Designing an antibody Fv against a DUF2622 protein

The target is a DUF2622 domain-containing protein from Morganellaceae.

Target sequence: MVRYMVRVELHGAESNEYEKLHESMESIGLYKTLLSDTRRPLKLPQGTYQGESNLSAKELCFKVLKVASPLSKGSPSIIACALAGDWEAWLSFADR

Starting heavy and light chains, each numbered sequentially: VH: EVQLVESGGGLVQPGGSLRLSCAASGFTVLNYWIHWVRQAPGKGLEWVARIHTYVAVKRYADSVKGRFTISADTSKNTAYLQMNSLRAEDTAVYYCAKEAGGFEPSGFDVWGQGTLVTVSS VL: DIQMTQSPSSLSASVGDRVTITCRASQDISLYFTNYLAWYQQKPGKAPKLLIYWASTLQSGVPSRFSGSGSGTDFTLTISSLQPEDFATYYCQQYFGLTYTFGQGTKVEIK

All structures and outcomes here are computed predictions, not measurements, and real binding may differ.

Is replacing heavy threonine 53 with valine predicted to help binding, hinder it, or neither? Neither, really. Both side chains only graze target Leu35. Valine has a methyl where threonine has a hydroxyl, so the hydroxyl seems to add little. The starting design remains the parent, the best design so far, from which each candidate is made.

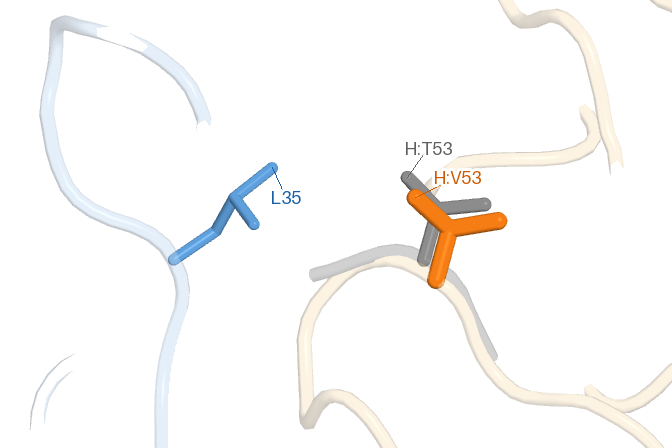
Heavy threonine 53 to valine beside target Leu35, with the old side chain gray, the new one orange and the target blue. Each close-up shows one of several predicted models, with close polar atoms joined by dashes; the text follows the consensus of the predictions, so the two can differ.

With light phenylalanine 33 to valine and light leucine 98 to tyrosine, is the candidate expected to bind more strongly or more weakly? More weakly. In the parent, light Phe33 brushes target Glu59, and light Leu98 rests against target Glu23 and Glu26 on a helix. The candidate cannot be placed reliably on the target, so its contacts are unknown. Either replacement could be responsible, and both are dropped.

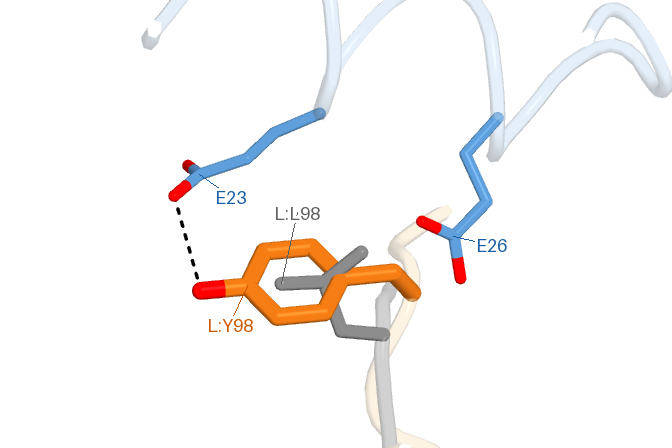
Light leucine 98 to tyrosine, with target Glu23 and Glu26.

What is the net effect of heavy tryptophan 33 to tyrosine? A loss in predicted binding. Heavy Trp33 lies against target Tyr31 and hydrogen bonds to it, whereas the candidate has no dependable modelled position. Tyrosine is also aromatic and can donate a hydrogen bond, but its single ring may not fit as tryptophan's fused rings do. The parent keeps tryptophan.

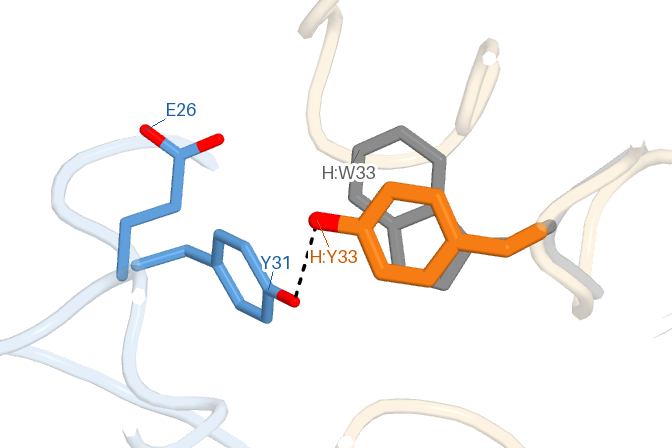
Heavy tryptophan 33 to tyrosine, with target Glu26 and Tyr31.

What is the verdict on light tyrosine 32 to phenylalanine: a help, a hindrance, or neither? Neither, by prediction. Light Tyr32 sits against target Phe62 and Lys63, and phenylalanine keeps those contacts while also meeting target Glu59. The ring seems to matter more than the hydroxyl on this helix. The parent is unchanged.

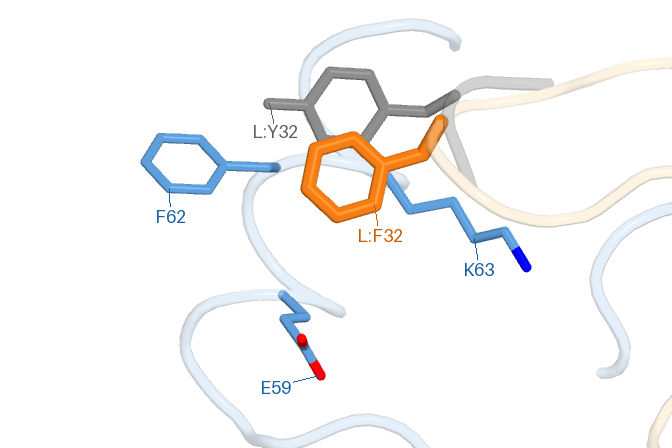
Light tyrosine 32 to phenylalanine, with target Glu59, Phe62 and Lys63.

Would heavy leucine 30 to valine make a stronger or weaker binder? Neither; predicted binding is comparable, and leucine stays. Either residue only skims target Leu35 and Arg39. A hydrogen bond from heavy Thr74, in the framework, to target Arg39 disappears, which suggests that this bond is dispensable.

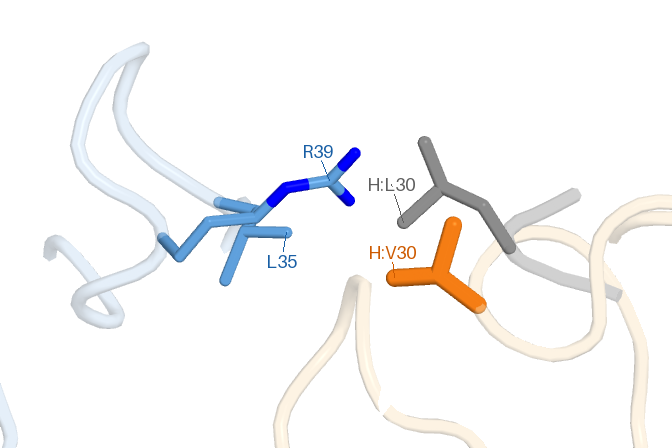
Heavy leucine 30 to valine, with target Leu35 and Arg39.

What is the net effect of heavy valine 57 to alanine together with heavy phenylalanine 103 to leucine? No real change in computed binding, so neither is carried forward. Alanine gives up the faint contacts of heavy Val57 with target Glu26, Tyr31 and Thr33. Heavy Leu103, like phenylalanine, covers target Tyr31, Gly51 and Glu52 and has a backbone hydrogen bond with that tyrosine. Nearby, heavy Glu104 trades its salt bridge with target Lys63 for contact with target Met1, and heavy Pro105 reaches target Gly29. An aromatic ring appears unnecessary at heavy position 103.

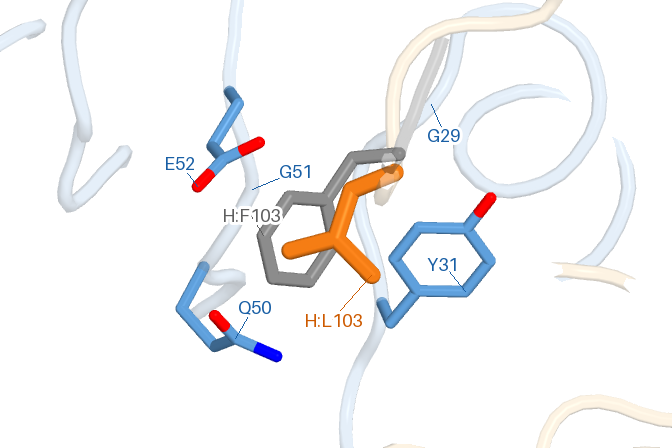
Heavy phenylalanine 103 to leucine, with target Gly29, Tyr31, Gly51 and Glu52.

Does heavy tyrosine 54 to histidine help or hinder predicted binding? Neither, really. Heavy Tyr54 hydrogen bonds to target Arg3, leans on target Leu34 and pairs its backbone with that of target Leu35. Histidine loses the hydrogen bonds but lies against both leucines, and this contact with a nonpolar stretch of strand may compensate. Tyrosine stays.

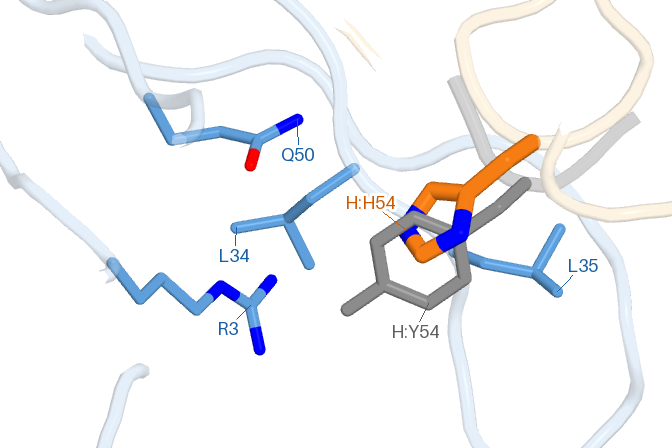
Heavy tyrosine 54 to histidine, with target Arg3, Leu34, Leu35 and Gln50.

If heavy arginine 59 to threonine and heavy glutamate 104 to glutamine are made together, is the result stronger or weaker? Far weaker, in the prediction, and both are dropped. The parent has salt bridges from heavy Arg59 to target Glu26 and from heavy Glu104 to target Lys63. Each replacement removes a charge, and no trustworthy arrangement of the complex emerges. Lost charge pairing is a plausible cause, though this candidate cannot show how much each replacement costs.

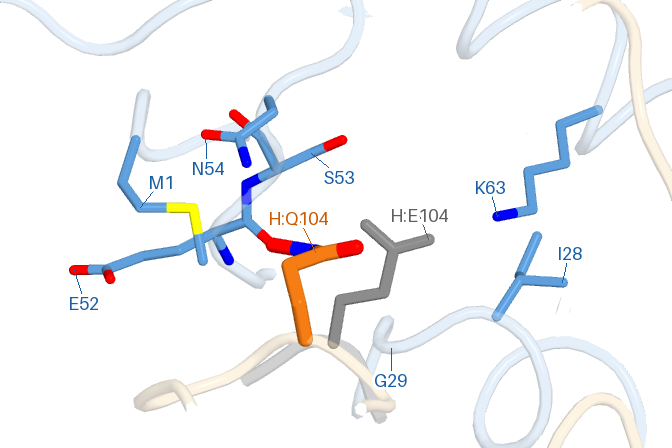
Heavy glutamate 104 to glutamine, with target residues including Met1, Glu52 and Lys63.

What is the net effect of heavy phenylalanine 103 to methionine? A gain in predicted binding, and this candidate becomes the parent. Methionine keeps the contacts with target Tyr31, Gly51 and Glu52 and the backbone hydrogen bond to the tyrosine, and adds a backbone hydrogen bond to target Glu52. Its flexible, unbranched side chain may let the loop settle against the target strand. Heavy Glu104 again leaves its salt bridge for target Met1, and heavy Pro105 again meets target Gly29. Those shifts also occur in the leucine candidate without a gain, so the new hydrogen bond is the likelier explanation.

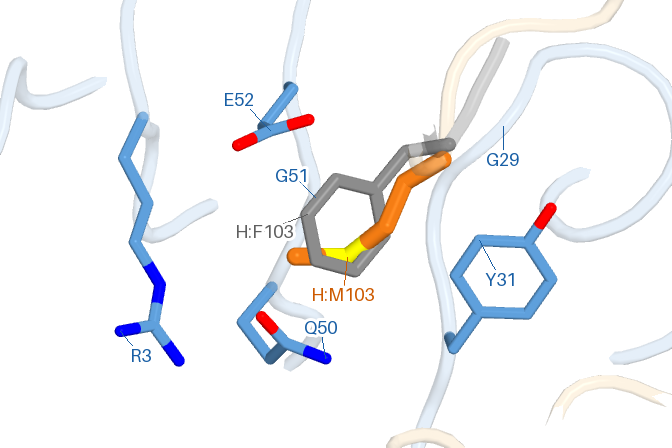
Heavy phenylalanine 103 to methionine, with target Gly29, Tyr31, Gly51 and Glu52.

Is light leucine 98 to proline a help, a hindrance, or neither? A hindrance to modelled binding, so leucine stays. Light Leu98 fits against target Glu23 and Glu26, which proline hardly reaches. Heavy Met103 also loses its backbone hydrogen bond to target Glu52, and heavy Pro105 its contact with target Ile28. Proline's short, rigid ring may both remove local contact and alter how the Fv sits.

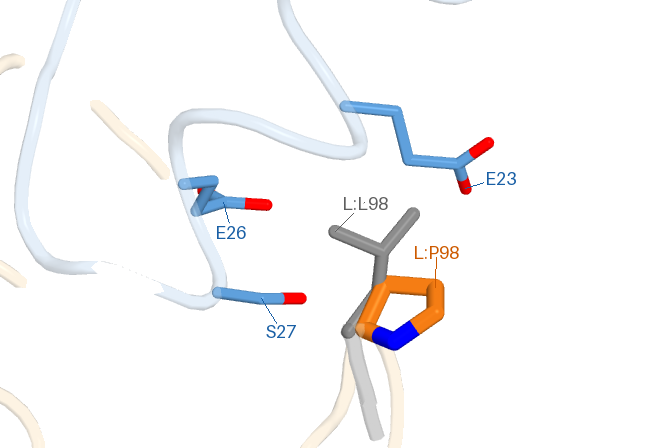
Light leucine 98 to proline, with target Glu23, Glu26 and Ser27.

Would light leucine 31 to valine give a stronger or weaker binder? Stronger, by prediction, and it joins heavy Met103 in the new parent. Leucine contacts target Lys63, Lys66 and Val67. Valine keeps target Lys63 and Val67 but exchanges target Lys66 for Ile28. The compact, branched side chain seems to suit the nonpolar patch that target Ile28 and Val67 form between helices.

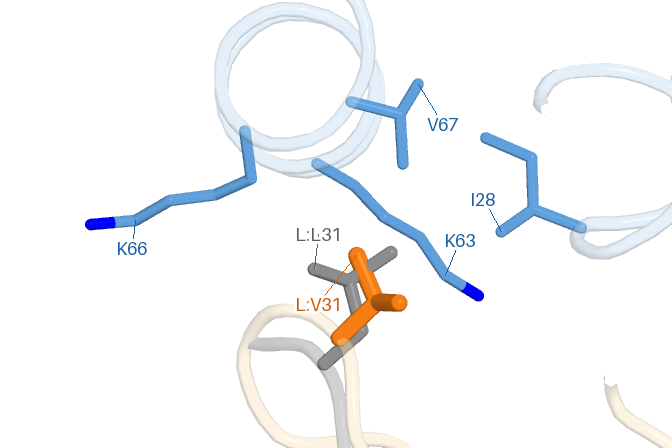
Light leucine 31 to valine, with target Ile28, Lys63, Lys66 and Val67.

On this parent, what is the net effect of light tyrosine 32 to phenylalanine? No net effect on predicted binding. Both rings lie along target Glu59, Phe62 and Lys63. Even with valine now next door, the hydroxyl appears optional. The parent retains tyrosine.

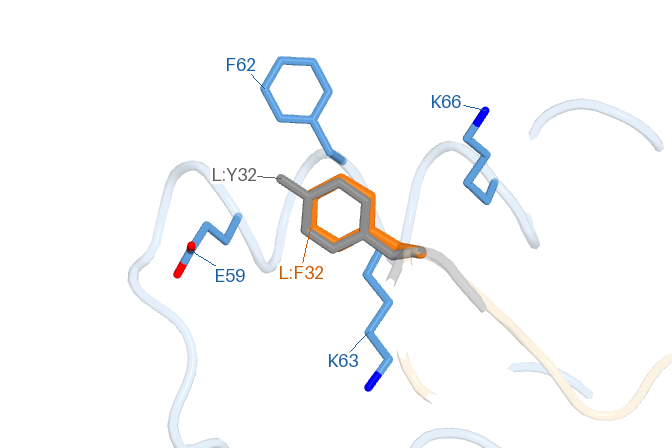
Light tyrosine 32 to phenylalanine, with target Glu59, Phe62, Lys63 and Lys66.

What is the verdict on heavy glycine 102 to aspartate: help, hindrance, or neither? A predicted hindrance, and glycine stays. Heavy Gly102 has only glancing contact with target Glu52, while aspartate puts a negative charge close to that negative side chain. The backbone hydrogen bond from heavy Met103 to target Glu52 is lost too. Repulsion is the likely cause, perhaps along with the loss of glycine's backbone freedom.

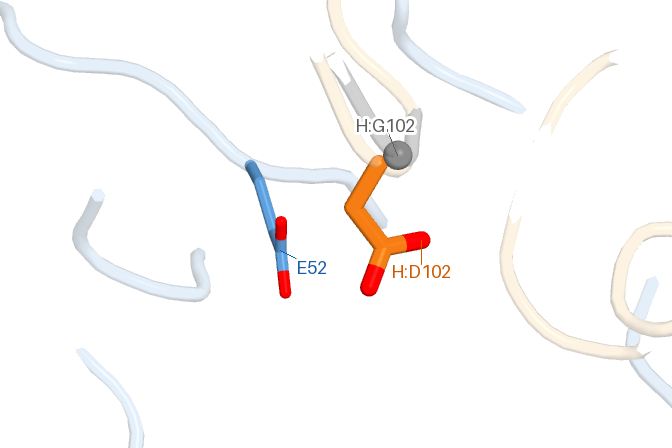
Heavy glycine 102 to aspartate, with target Glu52.

If heavy glutamate 104 to glutamine is made alone, is binding expected to be stronger or weaker? Far weaker, so the parent stands. Both residues rest against target Met1, and this parent already lacks the salt bridge from heavy Glu104 to target Lys63, so the contacts do not explain the drop. The charge may act over a longer range or help shape the loop. This replacement could also account for much of the loss seen when it accompanies heavy arginine 59 to threonine.

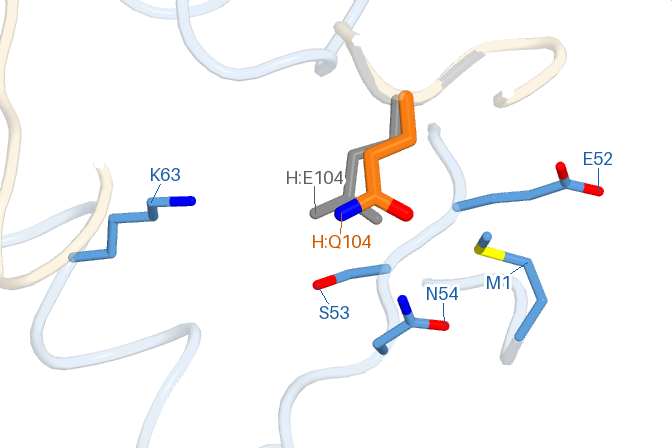
Heavy glutamate 104 to glutamine, with target Met1, Glu52, Ser53, Asn54 and Lys63.

What is the net effect of heavy valine 55 to proline with heavy arginine 59 to phenylalanine? A large loss in predicted binding, and neither is kept. Heavy Val55 touches target Tyr31 and makes a backbone hydrogen bond to target Thr33, while heavy Arg59 pairs with target Glu26. The candidate's placement is too uncertain to give contacts. Proline has no backbone amide hydrogen to donate and phenylalanine cannot form a salt bridge, so either or both may be at fault.

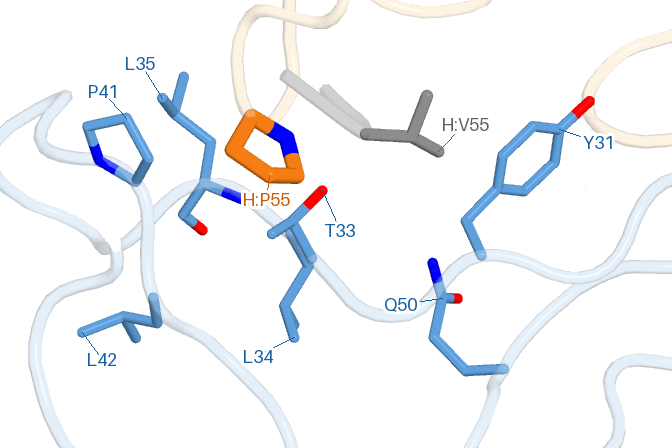
Heavy valine 55 to proline, with the candidate overlaid on the parent's pose near target Tyr31, Thr33, Leu34 and Leu35.

Taken together, are heavy glutamate 99 to alanine and light threonine 34 to aspartate a help or a hindrance? A help to predicted binding, and both pass into the new parent. Light Thr34 hydrogen bonds to target Lys63, whereas aspartate lies against that lysine and forms a salt bridge with it. Light Tyr36 also closes against the lysine, while heavy Met103 loses its packing with target Tyr31 and heavy Pro105 with target Ile28. Neither residue at heavy position 99 touches the target consistently. The salt bridge is the most visible explanation, but alanine could contribute indirectly, and neither replacement is tested alone.

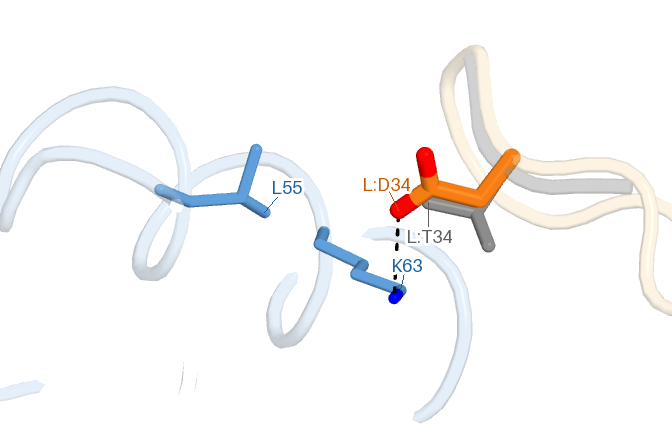
Light threonine 34 to aspartate, with target Leu55 and Lys63.

Would heavy threonine 53 to serine make the binder stronger or weaker? Neither; computed binding is much as before, and threonine stays. Serine lacks threonine's methyl but has the same marginal contact with target Leu35. Together with the valine result, this suggests that several small side chains serve about equally here.

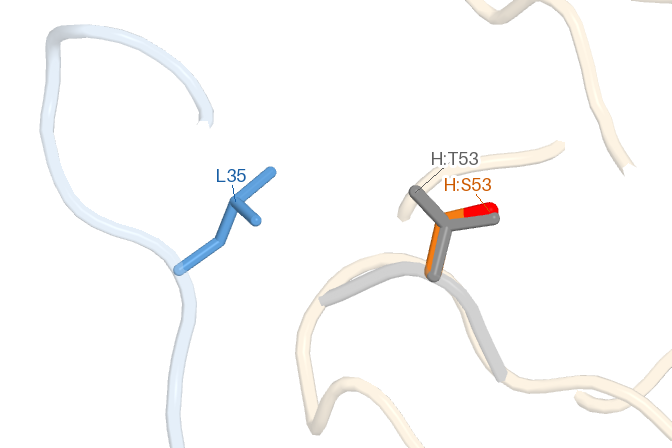
Heavy threonine 53 to serine, with target Leu35.

What is the net effect of heavy valine 55 to leucine? A loss in predicted binding, so valine stays. Leucine keeps both the contact with target Tyr31 and the backbone hydrogen bond to target Thr33, which leaves the loss unexplained by contacts. The shorter valine, branched close to the backbone, may simply fit better beside this strand.

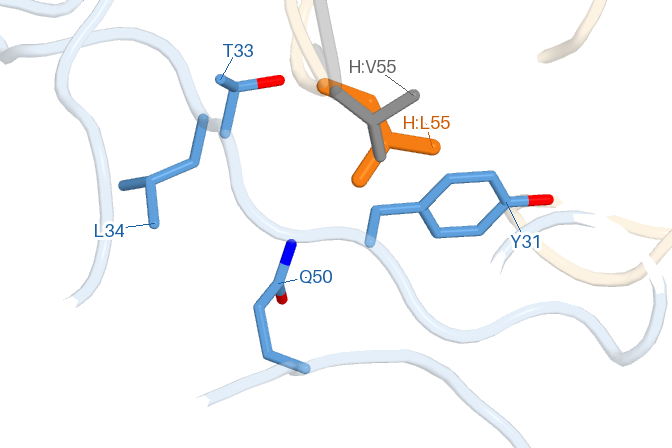
Heavy valine 55 to leucine, with target Tyr31, Thr33, Leu34 and Gln50.

Which design is best overall? It is the one carrying heavy glutamate 99 to alanine, heavy phenylalanine 103 to methionine, light leucine 31 to valine and light threonine 34 to aspartate. It is predicted to bind far better than the starting design, and its interface is modelled with confidence.

Final sequences: VH: EVQLVESGGGLVQPGGSLRLSCAASGFTVLNYWIHWVRQAPGKGLEWVARIHTYVAVKRYADSVKGRFTISADTSKNTAYLQMNSLRAEDTAVYYCAKAAGGMEPSGFDVWGQGTLVTVSS VL: DIQMTQSPSSLSASVGDRVTITCRASQDISVYFDNYLAWYQQKPGKAPKLLIYWASTLQSGVPSRFSGSGSGTDFTLTISSLQPEDFATYYCQQYFGLTYTFGQGTKVEIK

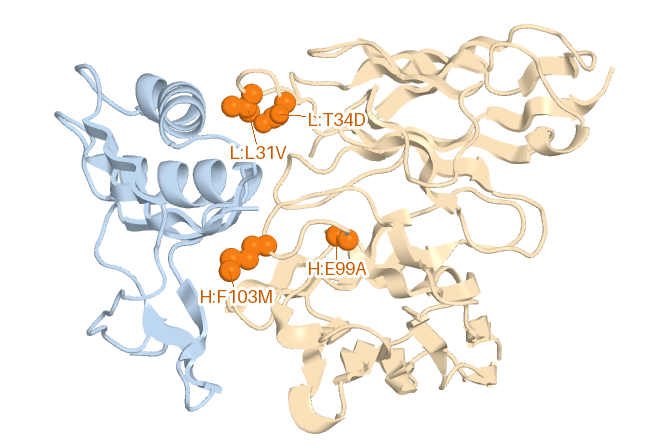
The whole final complex, with the target pale blue, the binder pale orange and the side chains that differ from the start as orange spheres.

What does this target want from a binder? Along its strands and the loop bearing target Tyr31, the predictions favor close packing combined with backbone hydrogen bonds. Tryptophan is preferred to tyrosine at heavy position 33, and valine to leucine at heavy position 55. At heavy position 103 they favor flexible methionine, with backbone bonds to target Tyr31 and Glu52. Heavy Tyr54 lies along target Leu34 and Leu35, where histidine does about as well.

On the helices, the predictions favor compact, nonpolar light Val31 against target Ile28 and Val67, an aromatic ring at light position 32, and light Leu98 against target Glu23 and Glu26. Charged target residues meet opposite charges. Heavy Arg50 and Arg59 pair with target Glu26, and light Asp34, supported by light Tyr36, pairs with target Lys63. None of these salt bridges is tested in isolation, and light Asp34 is favored only as a pair with heavy Ala99. Glutamate is strongly preferred to glutamine at heavy position 104, even though it has no steady target contact in the final design.

The predictions argue against a negative charge at heavy position 102 beside target Glu52, and against proline at light position 98. They also disfavor heavy Pro55 combined with heavy Phe59, and light Val33 combined with light Tyr98. Conservative replacements at heavy positions 30 and 53, on the fringe of the interface, are expected to change little.